The target is a SpoVT-AbrB domain-containing protein from Eubacteriales, or possibly one domain of it. Its site combines a short helix, several strands and the loops beside them, and the binder was a 73-residue minibinder with two helices. All structures and binding effects described here were predicted by computation, not measured.

Target sequence: MNEIIGLPVLVSERHRIVINRSFRDLLNIPETGSVQVIINRNRLQVFPDVVELKGGVRKDISAGRFNLPMEWVRANGVEVGDYVFLIAAEDCILVCPSIKFSTFSQEGQL

Starting binder: NNYLEFKNWDEMKKFVEKNHDLLVEKILKKKKGLSEKEKEKIRKERRKELKEELKEYKKVFKEKEEKRKKEQQ

At the start, the binder's first helix lay across target Ile5, Leu7, Pro8, Phe23 and Leu26, while its second reached target Arg21, Asp25 and Tyr83. Each trial mutated the incumbent, the best design up to that point.

The first trial paired p.Tyr3Trp with p.Glu5Val, and the predicted verdict was neutral for binding. In the binder's N-terminal loop, the larger Trp3 rested against target Ile99 and Lys100, which tyrosine had only grazed. Val5 gave up the glutamate's faint contacts with target Lys100 and Thr103. Neither mutation was kept.

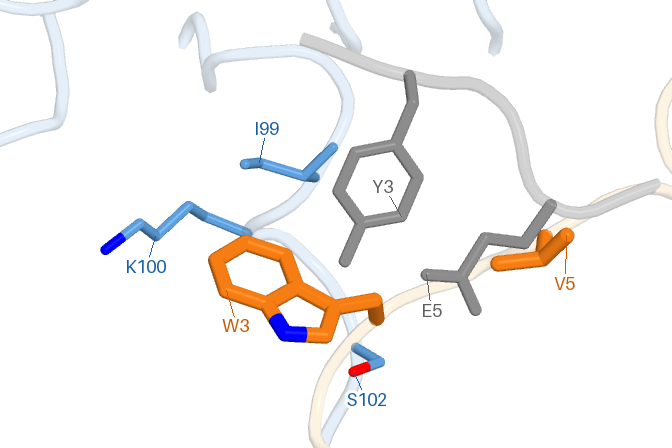
Close-up of p.Tyr3Trp and p.Glu5Val with target Ile99, Lys100 and Ser102, showing old side chains in gray, new ones in orange and target residues in blue. In every panel, a dashed line is a polar contact in that particular model; the text goes by what most predictions agree on, which may be fewer bonds.

The predicted effect of p.Ile27Met on binding was a large improvement. On the first helix, isoleucine had packed against target Ser22 and Leu26, whereas methionine lay against Asp25 and Leu26. Its longer, unbranched side chain probably fitted this face of the target helix more comfortably. This design became the incumbent.

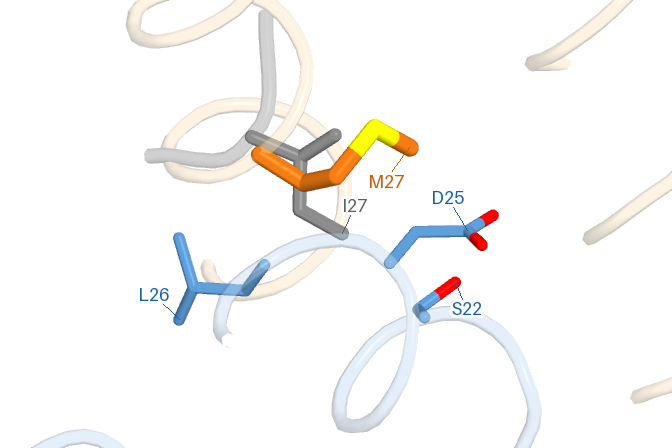
Close-up of p.Ile27Met with target Ser22, Asp25 and Leu26.

With p.Leu4Ile and p.Leu23Val, modelled binding deteriorated sharply. Loop residue Leu4 had touched target Phe101, and Leu23 on the first helix had sat against target Ile5, Ser22 and Phe23. The variant could not be placed reliably on the target. Valine is shorter and less suited to helices than leucine, but either mutation could have been responsible, and both were dropped.

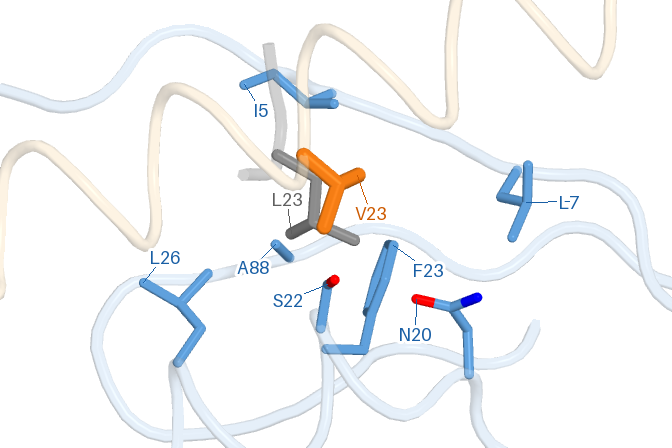
Close-up of p.Leu23Val with target Ile5, Leu7, Ser22, Phe23 and Leu26.

Under p.Leu23Met and p.Lys30Arg, predicted affinity fell steeply. The pair altered both the leucine in that largely hydrophobic patch and a lysine that had hydrogen-bonded to the backbone of target Leu26. Again no dependable pose emerged, so there were no new contacts to interpret. The incumbent stayed.

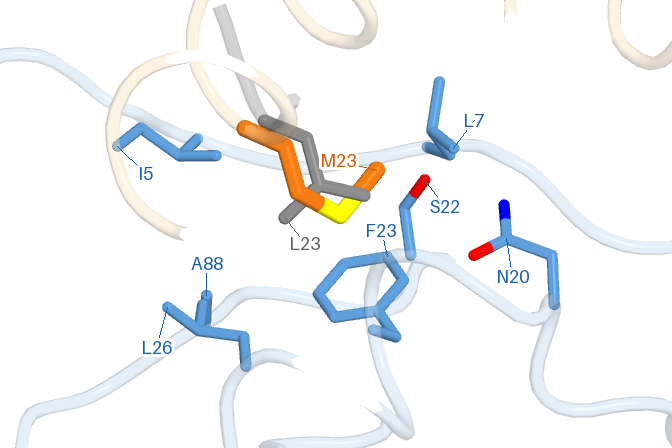
Close-up of p.Leu23Met with target Ile5, Leu7, Ser22, Phe23 and Leu26.

Next came p.Asn19Thr with p.Lys26Val, judged strongly destabilizing for computed binding. Thr19 kept the hydrogen bond to the backbone of target Gly6 but lost asparagine's packing there and on Leu7. Val26 still met target Ile5 and Leu26, as lysine had. Both replacements are beta-branched and may have strained the first helix, and neither was retained.

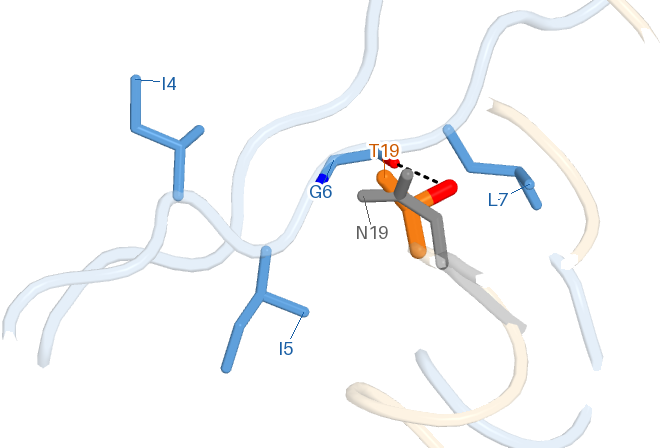
Close-up of p.Asn19Thr with target Ile4, Ile5, Gly6 and Leu7.

The modelled effect of p.Phe15Gln with p.Arg46Tyr was a large reduction in binding. Phe15 on the first helix had packed against target Pro8 and Phe85. Arg46 on the second had formed a salt bridge with target Asp25 and a hydrogen bond with Ser22. The bound pose became uncertain, plausibly through losing the hydrophobic ring, the salt bridge or both, and the pair was discarded.

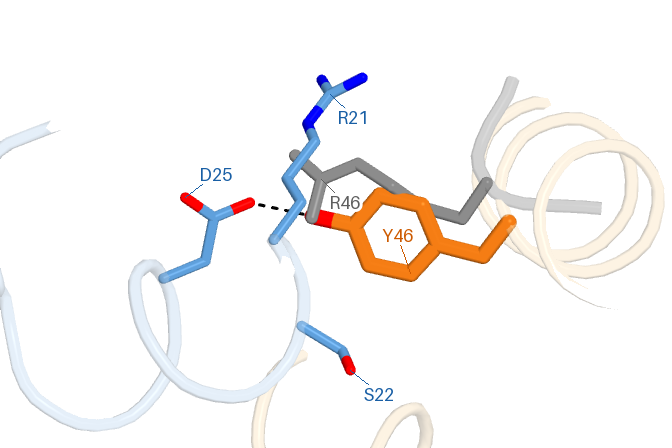
Close-up of p.Arg46Tyr with target Arg21, Ser22 and Asp25.

For p.Tyr3Glu with p.Leu4Lys, predicted binding deteriorated. In the incumbent, Tyr3 had lain against target Ile99, Lys100 and Phe101, and Leu4 also met Phe101. Glu3 merely brushed target Ile99, and Lys4 hardly reached Ser102. Charged side chains seemed poor partners for this partly hydrophobic target loop, and they were not kept.

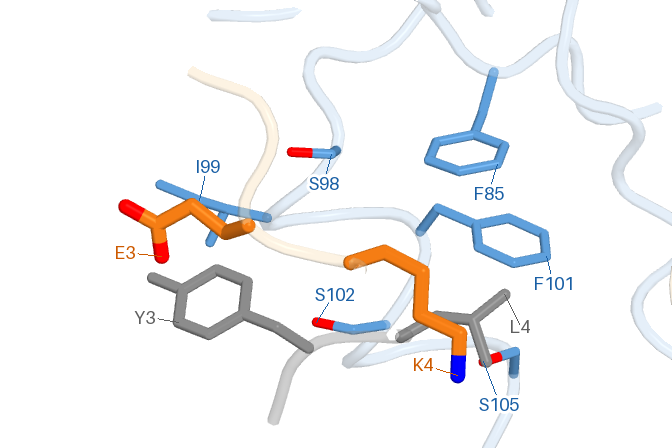
Close-up of p.Tyr3Glu and p.Leu4Lys with target Phe85, Ile99, Phe101 and Ser102.

Under p.Tyr3Glu and p.Leu23Ile, expected affinity went down. Glu3 again lost the ring's packing, only skimming target Phe101 and Ser102. Ile23 preserved leucine's contacts and added target Leu7, while binder Glu53 gained a hydrogen bond to target Asn20. The recurring glutamate was the natural suspect, though it was never tested alone. The incumbent remained.

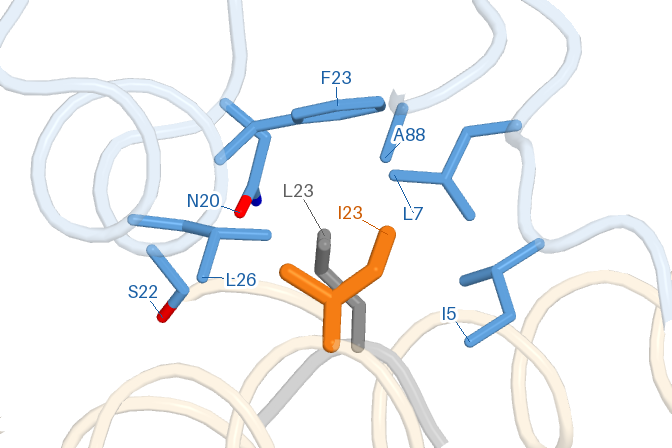
Close-up of p.Leu23Ile with target Ile5, Leu7, Ser22 and Phe23.

Combining p.Leu23Ile with p.Met27Tyr was predicted to be strongly destabilizing for binding. Ile23 again added target Leu7, and Tyr27 touched target Asp25 and Leu26 just as methionine had, so the contacts did not explain the loss. A rigid ring may have fitted less well than a flexible chain, but the isoleucine could also have contributed. Both were set aside.

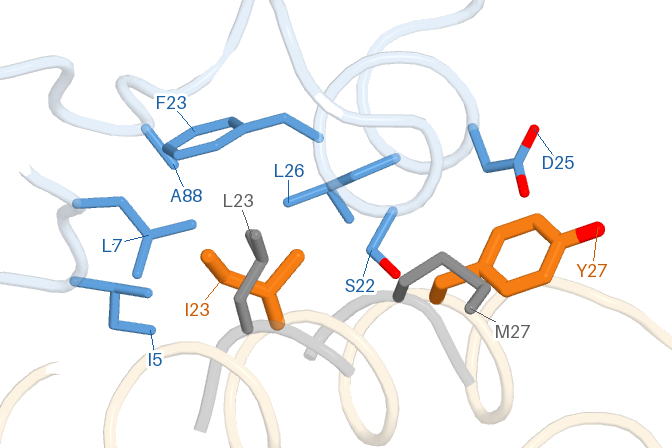
Close-up of p.Leu23Ile and p.Met27Tyr with target Leu7, Phe23, Asp25 and Leu26.

The computed effect of p.Lys30Leu was a reduction in binding. Leucine packed against target Leu26 but could not make lysine's hydrogen bond to that residue's backbone. This suggested that a long donor side chain was worth more here than hydrophobic contact alone, and Lys30 stayed.

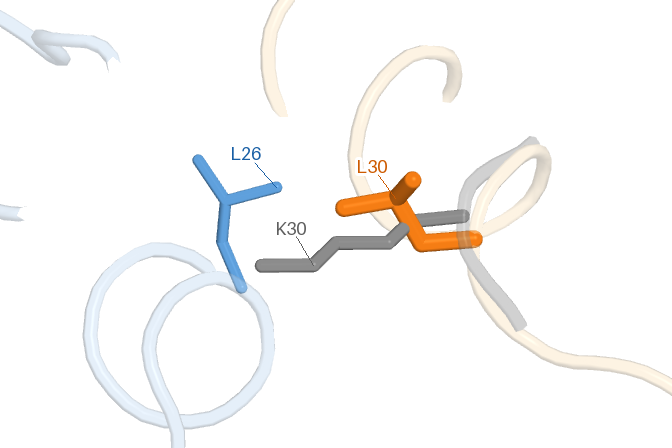
Close-up of p.Lys30Leu with target Leu26.

With p.Asn1His and p.Leu50Phe, predicted binding improved. Position 1 made no lasting contact before or after, but on the second helix Phe50 reached target Leu7, which leucine had not. Binder Leu4, His20 and Lys26 gained contacts with target Tyr83, Ser22 and Ala88, respectively. Meanwhile, binder Glu45 lost its salt bridge to target Arg21, and binder Arg46 its hydrogen bond to target Ser22. The larger ring was the likelier contributor, though it was not isolated, and both mutations were carried forward.

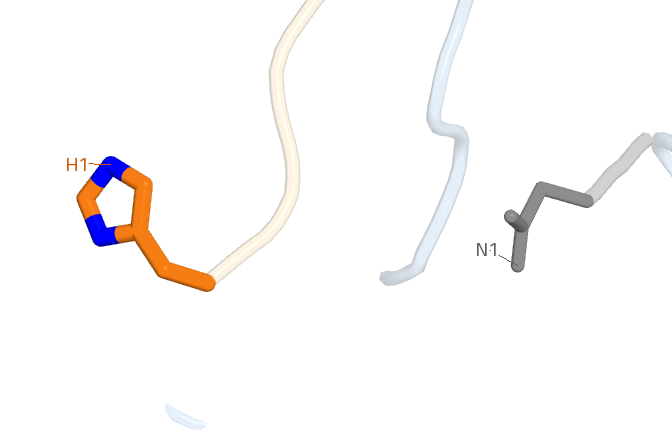
Close-up of p.Asn1His, with no target residue near enough to be drawn.

Under p.Asn2Phe and p.Arg46His, modelled affinity went up. Asn2 had scarcely touched target Ser98, whereas Phe2 settled against the hydrophobic Phe85, Ile87 and Cys96. His46 traded arginine's salt bridge for packing and hydrogen bonds with target Ser22 and Asp25, and stayed against Arg21, probably with less charge repulsion. Binder Glu45 regained its salt bridge, and binder His1 and Glu53 packed against target Ile99 and Asn20, although binder Leu4 left target Pro8 and Tyr83. The credit could not be divided, and the pair entered the incumbent.

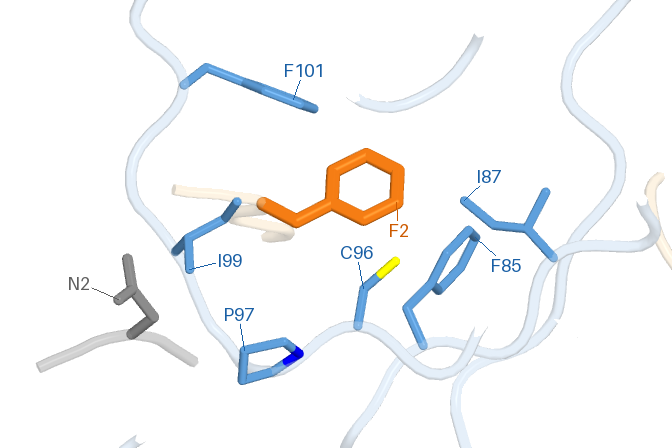
Close-up of p.Asn2Phe with target Phe85, Ile87 and Cys96.

Tried alone, p.Lys30Arg was predicted to be neutral for binding. Arginine kept the packing and backbone hydrogen bond at target Leu26 and also bonded to the backbone of Glu90. Either long, basic residue apparently served, which cast more suspicion on p.Leu23Met in the earlier pairing. Lysine was retained.

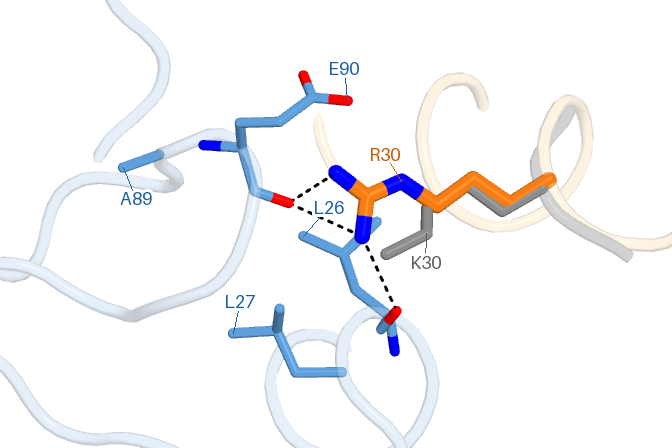
Close-up of p.Lys30Arg with target Leu26, Leu27, Ala89 and Glu90.

The expected effect of p.Lys30Glu with p.His46Ser was a reduction in binding. Glu30 could not donate the backbone hydrogen bond and only grazed target Leu26. The small Ser46 lost histidine's hydrogen bonds and packing, keeping only a faint touch on target Ser22. Binder Lys31 gained a hydrogen bond to target Asn28, but binder His1, Phe50 and Glu53 lost their packing. Either mutation could have accounted for the decline, and neither was kept.

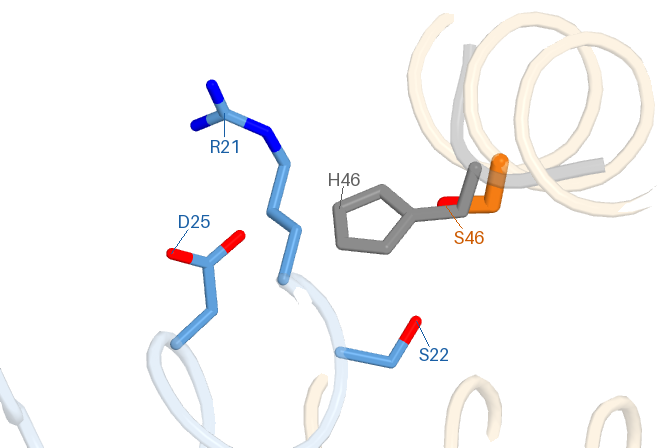
Close-up of p.His46Ser with target Arg21, Ser22 and Asp25.

With p.His1Gln, computed binding held steady. Glutamine lost histidine's contact with target Ile99, while binder Tyr3 picked up target Lys100 and Ser102. The terminal side chain seemed to matter little, consistent with Phe50 having supplied the earlier gain. The incumbent was unchanged.

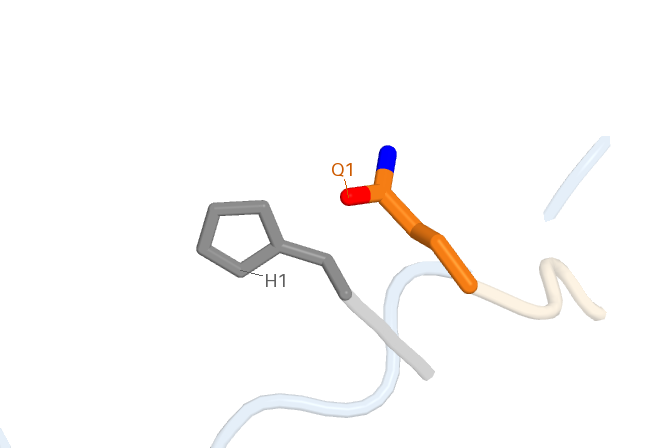
Close-up of p.His1Gln, with no target residue near enough to be drawn.

Under p.His1Gln and p.Asn19Gln, predicted affinity stayed about level. Gln1 left target Ile99 and only brushed Asn42 and Ser98. The longer Gln19 kept the backbone hydrogen bond to target Gly6, added one to Ile4 and packed against Leu7. These extra contacts brought no evident benefit, and the pair was not adopted.

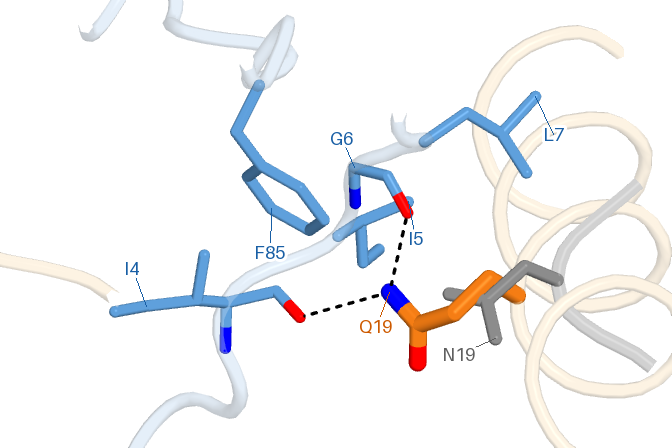
Close-up of p.Asn19Gln with target Ile4, Ile5, Gly6 and Leu7.

The best design overall carried p.Asn1His, p.Asn2Phe, p.Ile27Met, p.Arg46His and p.Leu50Phe. Its modelled interface was confident, and it was predicted to bind far better than the start.

Final binder: HFYLEFKNWDEMKKFVEKNHDLLVEKMLKKKKGLSEKEKEKIRKEHRKEFKEELKEYKKVFKEKEEKRKKEQQ

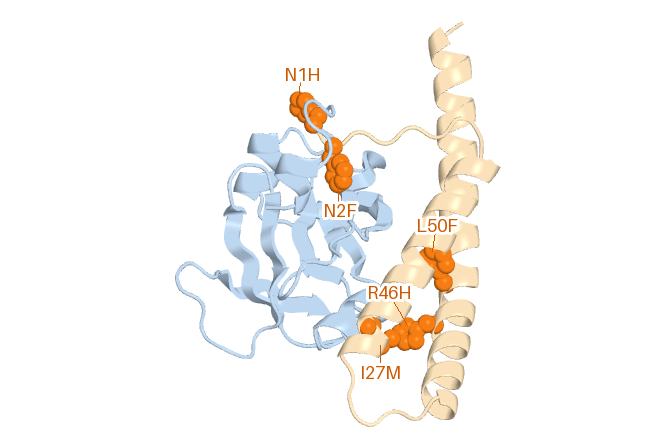
The final complex, with the target in pale blue, the binder in pale orange and the side chains that differ from the start as orange spheres.

Against this target, the predictions most clearly favored methionine at binder position 27, beside target Asp25 and Leu26, and a long hydrogen-bond donor, lysine or arginine, at 30. With evidence from paired mutations only, they also favored phenylalanine at 2 for target Phe85, Ile87 and Cys96, phenylalanine at 50 for target Leu7, and histidine at 46 for target Ser22 and Asp25. They supported keeping binder Leu23 against target Ile5 and Phe23, binder Phe15 against target Phe85, and an amide at 19 for the backbone of target Gly6. Binder Glu45 and Glu49 paired with target Arg21, and binder Met12, Tyr57, Val60 and Lys64 covered target Tyr83, though none of these was varied.

The predictions disfavored leucine at binder position 30. Less certainly, they argued against glutamate there, charges at 3 and 4, beta-branched residues at 19, 23 and 26, methionine at 23, glutamine at 15, tyrosine at 27 or 46, and serine at 46. Extra contacts alone were no guarantee of better predicted binding.